The target is the phage tail assembly chaperone protein (E, or 41 or 14) from Halodesulfovibrio aestuarii.

Target sequence: MSEPTVNEITLIKPITVDGETISTVSMREAIVSDHLEAADMAGPNASNARYEACLLSQLTDIPFGVFVKMPEANYFKLMQEYQDMGKSQSAPMISDAPVSSSANNPDND

Starting binder sequence: SAARAAERNGSSPEQRARLRRILDRKQAQVDRERAQAERDGDERMLRILDFRQGFINFTRWFYLGEPQ

Structure prediction before any mutation:
Amino acid sequence: MSEPTVNEITLIKPITVDGETISTVSMREAIVSDHLEAADMAGPNASNARYEACLLSQLTDIPFGVFVKMPEANYFKLMQEYQDMGKSQSAPMISDAPVSSSANNPDND
Amino acid sequence: SAARAAERNGSSPEQRARLRRILDRKQAQVDRERAQAERDGDERMLRILDFRQGFINFTRWFYLGEPQ
Repeated sequence: MSEPTVNEITLIKPITVDGETISTVSMREAIVSDHLEAADMAGPNASNARYEACLLSQLTDIPFGVFVKMPEANYFKLMQEYQDMGKSQSAPMISDAPVSSSANNPDND
Repeated sequence: SAARAAERNGSSPEQRARLRRILDRKQAQVDRERAQAERDGDERMLRILDFRQGFINFTRWFYLGEPQ
């Protein structure tokens, strides 16, 4: 069963989404196409903040309008968790990481 | 290999090249904003830019295989 990595993140301050107050969000792992989609959403001349918000909103399913109004502390928390989530996977996506590491060794070594 | 793993993860060399161009543009924006913040002594903006630099560096490293 191939499931994306999802982390539950406790926000620094609760937010309101669709009339519901929430203190936790889930963040899934991004793939390259998520970055391209975020760039398309943000636009070619968008600020870095807008690009980041487009990406993180997609990964957390927080609506963009809510995302851009939330406290800065939540924003930085999510930025850090984005970086930490990828590192917990132990390898860059384009690095030499085919099937599991146990299948990586040549037999006649 | 990295190329075969990248294709299974849904990224092609073309997609990665597009991402690299996007990140190069975002890096240029950070560089300009950092120069302005340093000139203004804007310590809050410098801290924000450090987070933004980390985001770019991680994305280059993790999705493009570039050194951090």

All structures and binding outcomes here are computed, not measured.

The first variant combines Arg52Tyr with Gln68Asp in the binder and is predicted to be strongly deleterious. Arg52, on helix 3, lies against the target's Asn48 and Ala49 and forms a salt bridge with its Glu52, while the terminal Gln68 has no lasting contact. Losing the bridge while adding a bulky ring may be costly, but the variant cannot be placed reliably on the target, so the cause is uncertain. The starting design remains the incumbent, the best so far.

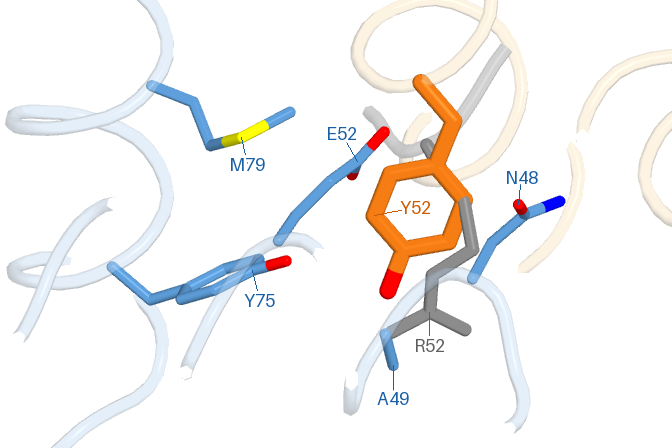
Arg52Tyr near target Asn48, Ala49 and Glu52, with the old side chain gray, the new one orange and target residues blue. The close-ups each come from a single predicted structure, whose polar contacts are dashed; the text follows the consensus of the predictions, so the two can differ.

With Arg25Gln and Lys26Gln on helix 2, the modelled interaction gets stronger. Position 25 gives up its hydrogen bond to the backbone of target Pro44. Gln26 keeps lysine's links to target Ala46, Asn48 and Tyr51 and adds a hydrogen bond to Asn48, plausibly because an amide can both donate and accept. The pose shifts too, bringing binder Gln29 against target Ser47. Both swaps enter the incumbent.

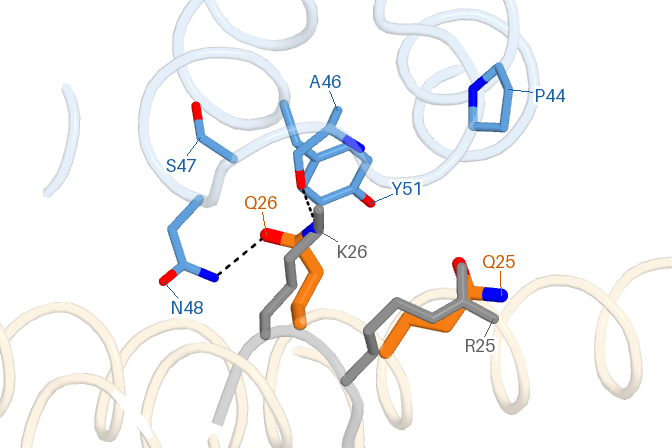
Lys26Gln and Arg25Gln beside target Pro44, Ala46, Asn48 and Tyr51.

Ile48Val with Phe55Glu, both on helix 3, is computed to be highly unfavorable. Binder residue 48 trades target Phe76 for Met79. Phe55 nestles among the target's His35, Tyr51, Leu55, Met79 and Tyr82, whereas glutamate retains only Tyr82, to which it hydrogen-bonds. A carboxylate probably suits this largely nonpolar pocket poorly, and the pair is dropped.

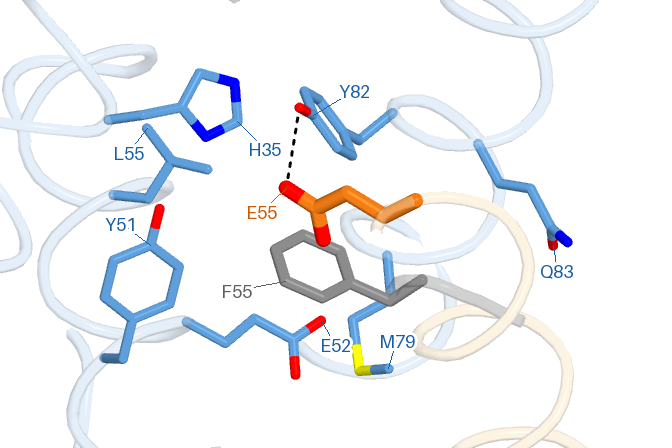
Phe55Glu among target His35, Tyr51, Leu55, Met79 and Tyr82.

Glu7Tyr and Gln26Pro together are predicted to be deleterious. Position 7, on helix 1, holds no stable contact in either form. Pro26 preserves the backbone hydrogen bond to target Asn48 but loses glutamine's other interactions, and binder Ile22 parts from target Tyr51. Proline lacks a polar side chain and may also distort helix 2. The incumbent stands.

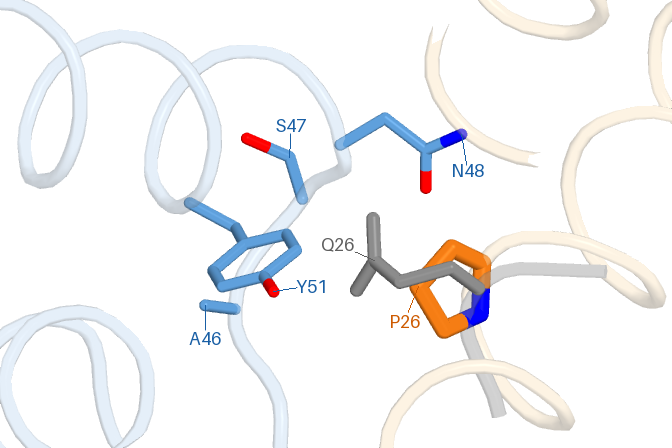
Gln26Pro next to target Ala46, Asn48 and Tyr51.

The modelled interaction gets much weaker with Arg44Gln and Phe58Trp on helix 3, and neither is kept. The salt bridge from binder residue 44 to target Glu72 becomes a hydrogen bond. Trp58 keeps target Gly86 and reaches Ser90, but leaves Tyr82, Gln83 and Lys87, suggesting that the larger ring cannot sit where phenylalanine does.

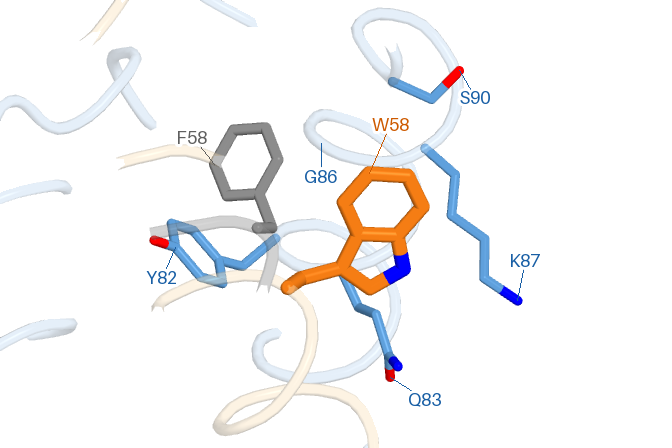
Phe58Trp along target Tyr82, Gln83, Gly86 and Ser90.

Arg8His on helix 1 with Val30Thr on helix 2 is computed to be unfavorable. The original residues only graze the target, whereas His8 rests against target Met93 and Thr30 hydrogen-bonds to target Asn48. The pose shifts and binder Arg52 loses target Ala49, but the contacts offer no clear explanation. The incumbent is unchanged.

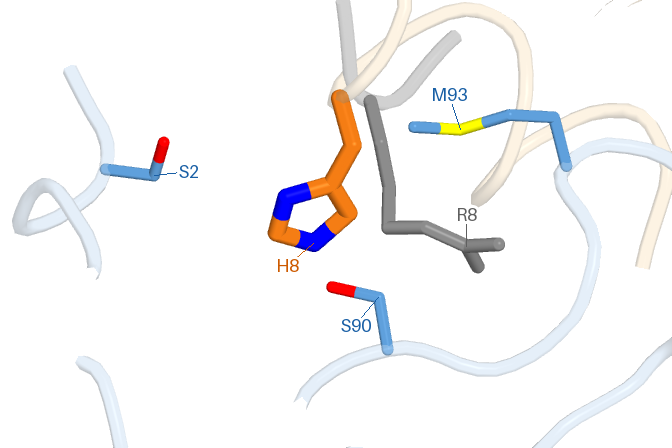
Arg8His near target Ser90 and Met93.

Arg52His plus Tyr63Phe, both on helix 3, is predicted to be beneficial. His52 keeps arginine's neighbors and replaces the salt bridge to target Glu52 with a hydrogen bond, so a compact polar ring seems adequate here. Phe63 loses the hydrogen bond to the backbone of target Ala30 but still covers Ala30, Ile31, Val32 and His35, a mostly nonpolar patch that may have little use for a hydroxyl. The pair is carried forward.

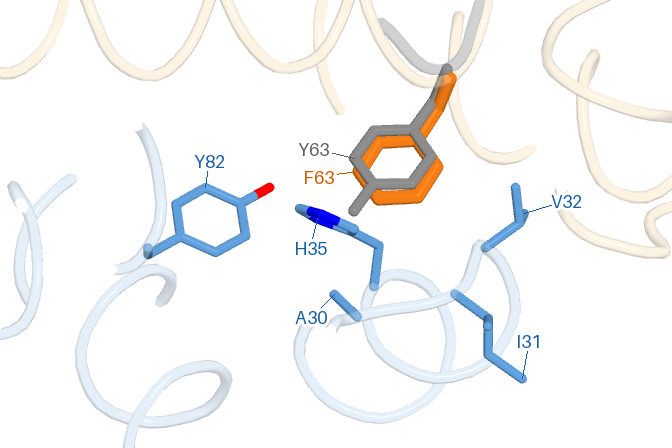
Tyr63Phe against target Ala30, Ile31, Val32 and His35.

A variant bearing Leu23Phe on helix 2 and Ile56Met on helix 3 is computed to be very unfavorable. Leu23 only brushes target Tyr51, while Phe23 meets target His35, which binder Leu19 and Phe55 both lose. The new ring may be crowding out useful neighbors. Met56 also lacks isoleucine's faint contact with target Asn48. Both swaps are discarded.

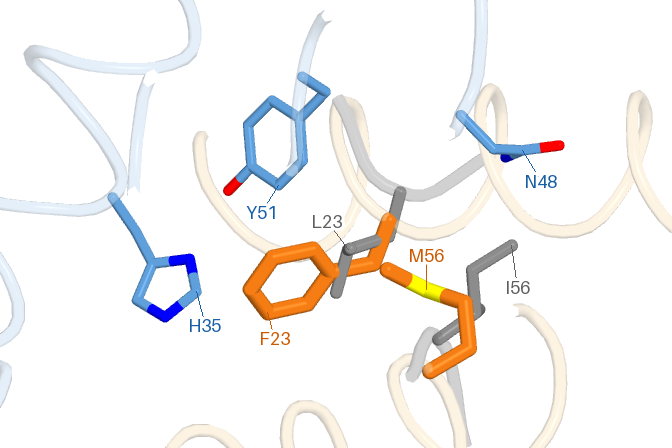
Leu23Phe and Ile56Met near target His35, Asn48 and Tyr51.

With Phe51Tyr and Phe55Leu, the modelled interaction gets weaker. Binder residue 51, on helix 3, keeps target Phe76 and Met79. Leucine at binder position 55 gains target Gln83 but no longer reaches His35, Tyr51, Leu55 or Tyr82, and binder Thr59 loses its hydrogen bond to Tyr82. Hydrophobicity without a broad ring appears insufficient, and the incumbent stays.

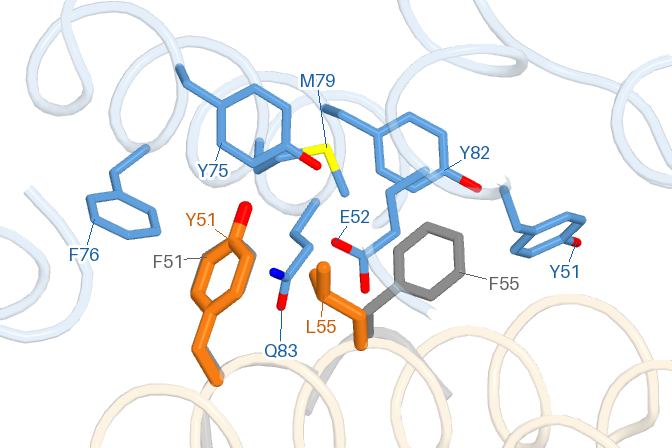
Phe55Leu and Phe51Tyr among target Tyr51, Phe76, Met79 and Tyr82.

Gln29Glu on helix 2 and Trp61Ile on helix 3 are jointly predicted to be deleterious. Binder residue 29 still touches target Asn48, now bearing a charge, and Ile61 forfeits tryptophan's glancing contact with target Gly86 and Lys87. The pose shifts and binder Phe58 leaves Lys87. These modest changes do not settle the cause, and neither swap is retained.

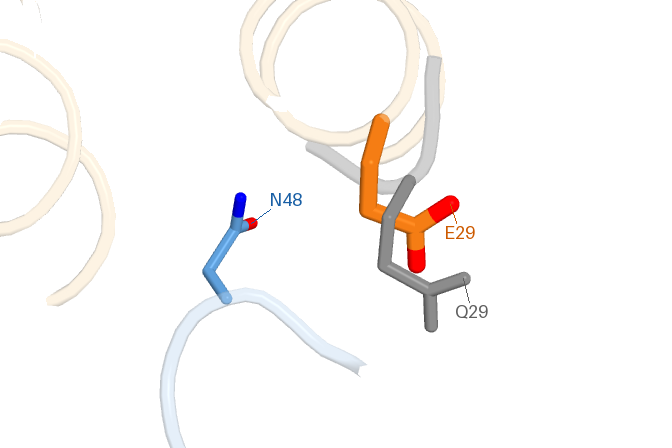
Gln29Glu beside target Asn48.

Phe51Met with Phe63Leu is computed to be favorable. Binder Met51 holds target Phe76 and Met79, while Leu63 releases target Ala30 but keeps Ile31, Val32 and His35. As the pose adjusts, binder Asn9 gains target Ile31 and binder Phe62 gains target Glu29, though binder Phe58 loses Lys87. Flexible nonpolar side chains may let the helix settle more comfortably. This variant becomes the incumbent.

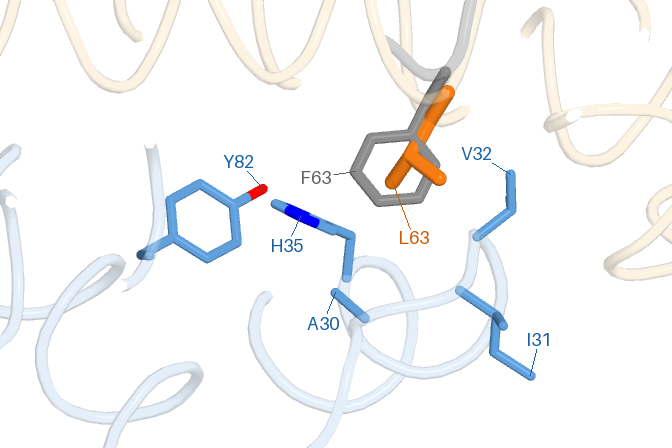
Phe63Leu by target Ala30, Ile31, Val32 and His35.

Gln29His and Glu33Arg on helix 2 are predicted to be neutral. His29 keeps target Ser47 and exchanges contact with Asn48 for a hydrogen bond to the Ala46 backbone. Arg33 hydrogen-bonds to Asn48, where glutamate had no regular partner. Extra polar bonds at this edge may merely replace bonds to water, and the incumbent holds.

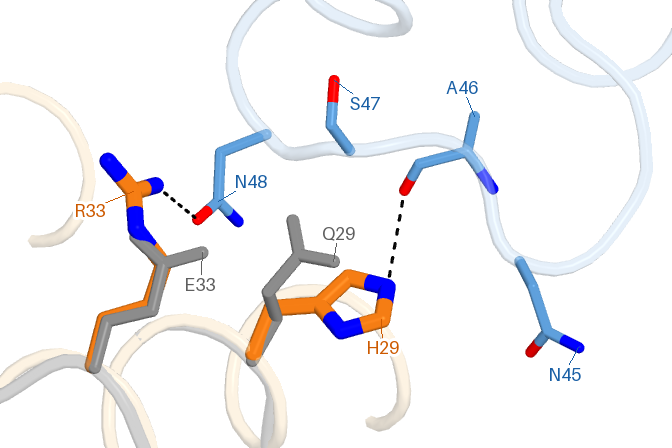
Gln29His and Glu33Arg near target Ala46, Ser47 and Asn48, with the old binder laid onto the new pose.

The modelled interaction becomes far weaker with Ser11Asn and Leu23Gly. In the loop before helix 2, Asn11 only skims target Val32, against which serine sits. Gly23 loses the light touch on target Tyr51, and binder Gln26 sheds hydrogen bonds to target Ala46 and Asn48. Glycine could loosen the helix and leave a cavity. The pair is set aside.

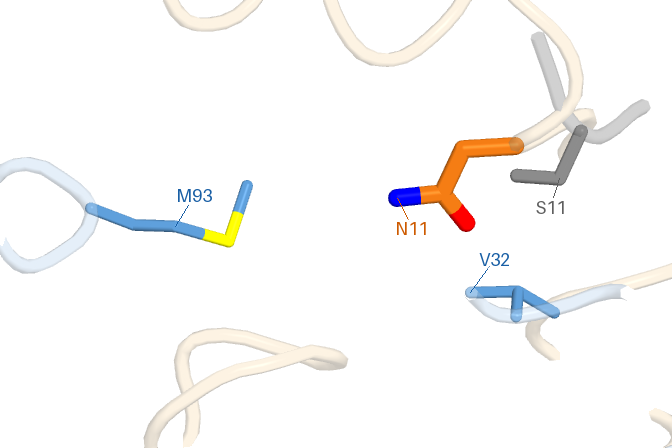
Ser11Asn near target Val32 and Met93.

Leu19Val with Phe55Leu is computed to be unfavorable. On helix 2, the shorter Val19 keeps target His35 but trades Val32 for Leu36. Leucine at binder position 55 holds the target's Glu52, Met79 and Tyr82, yet again misses its His35, Tyr51 and Leu55, which points to an underfilled pocket. The incumbent remains.

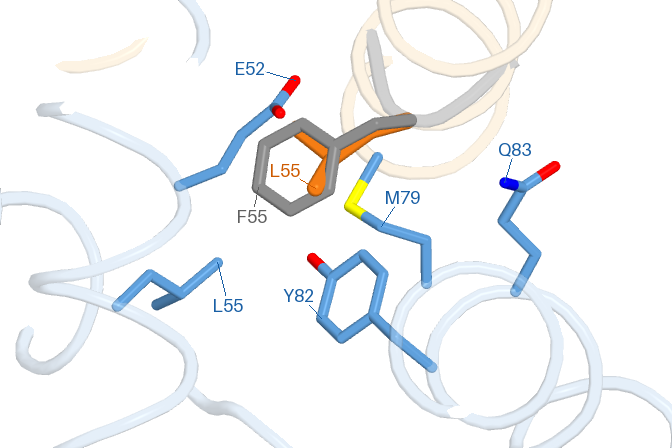
Phe55Leu among target Glu52, Leu55, Met79 and Tyr82, with the old binder laid onto the new pose.

Leu19His and Phe58Gln are predicted to be markedly deleterious. His19 hydrogen-bonds to target Tyr51 and touches Leu36 but abandons Val32. Gln58 bonds to the backbone of target Gln83 but leaves Tyr82. The pose shifts, separating binder Ser11 from target Val32 and binder Arg18 from target Leu36. The new hydrogen bonds apparently cannot repay the lost nonpolar packing, and neither swap is adopted.

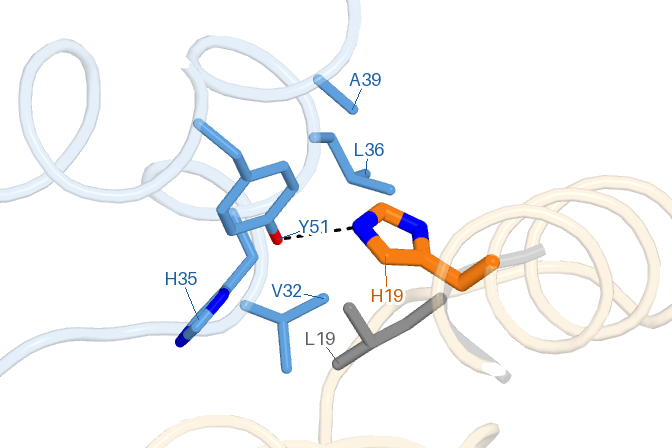
Leu19His among target Val32, His35, Leu36 and Tyr51.

With Gln29Asn and Phe55Lys, the modelled interaction weakens. Asn29 hydrogen-bonds to target Asn48 but loses Ser47, and binder Gln26 gives up hydrogen bonds to Ala46 and Asn48. Lys55 forms a salt bridge with target Glu52 yet, like the other replacements here, misses the target's His35, Tyr51 and Leu55. A matching charge seems a poor substitute for the ring, and the incumbent is kept.

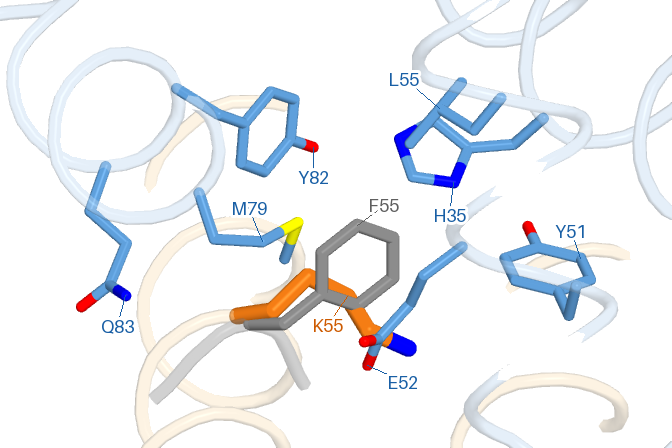
Phe55Lys among target His35, Tyr51, Glu52, Leu55 and Tyr82.

The best design overall carries Arg25Gln, Lys26Gln, Phe51Met, Arg52His and Tyr63Leu, the last by way of phenylalanine. It is predicted to be far more favorable than the start, with a confidently modelled interface.

Final binder sequence: SAARAAERNGSSPEQRARLRRILDQQQAQVDRERAQAERDGDERMLRILDMHQGFINFTRWFLLGEPQ

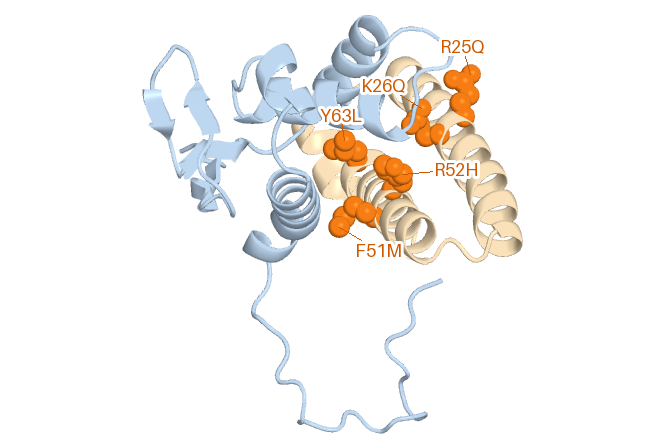
The final complex, with the target pale blue, the binder pale orange and side chains that differ from the start as orange spheres.

Because the swaps come in pairs, preferences at single positions are inferences. The predictions favor a nonpolar core built around binder Phe55, spanning the target's His35, Tyr51, Leu55, Met79 and Tyr82, with binder Phe58 and Thr59 also engaging Tyr82. Around it, they favor aliphatic binder side chains: Leu19 and Leu63 against target Val32 and His35, Ile22 against target Ala39 and Tyr51, and Met51 against target Phe76 and Met79.

On the polar rim, they favor binder Gln26 at target Ala46 and Asn48, and binder His52 at target Glu52. Binder Arg18 and Arg44 maintain salt bridges to target Asp40 and Glu72.

They disfavor variants with leucine or a charge at binder position 55, tryptophan or glutamine at 58, valine or histidine at 19, phenylalanine or glycine at 23, proline at 26 or tyrosine at 52. Above all, they argue against giving up nonpolar fit to gain a hydrogen bond or salt bridge.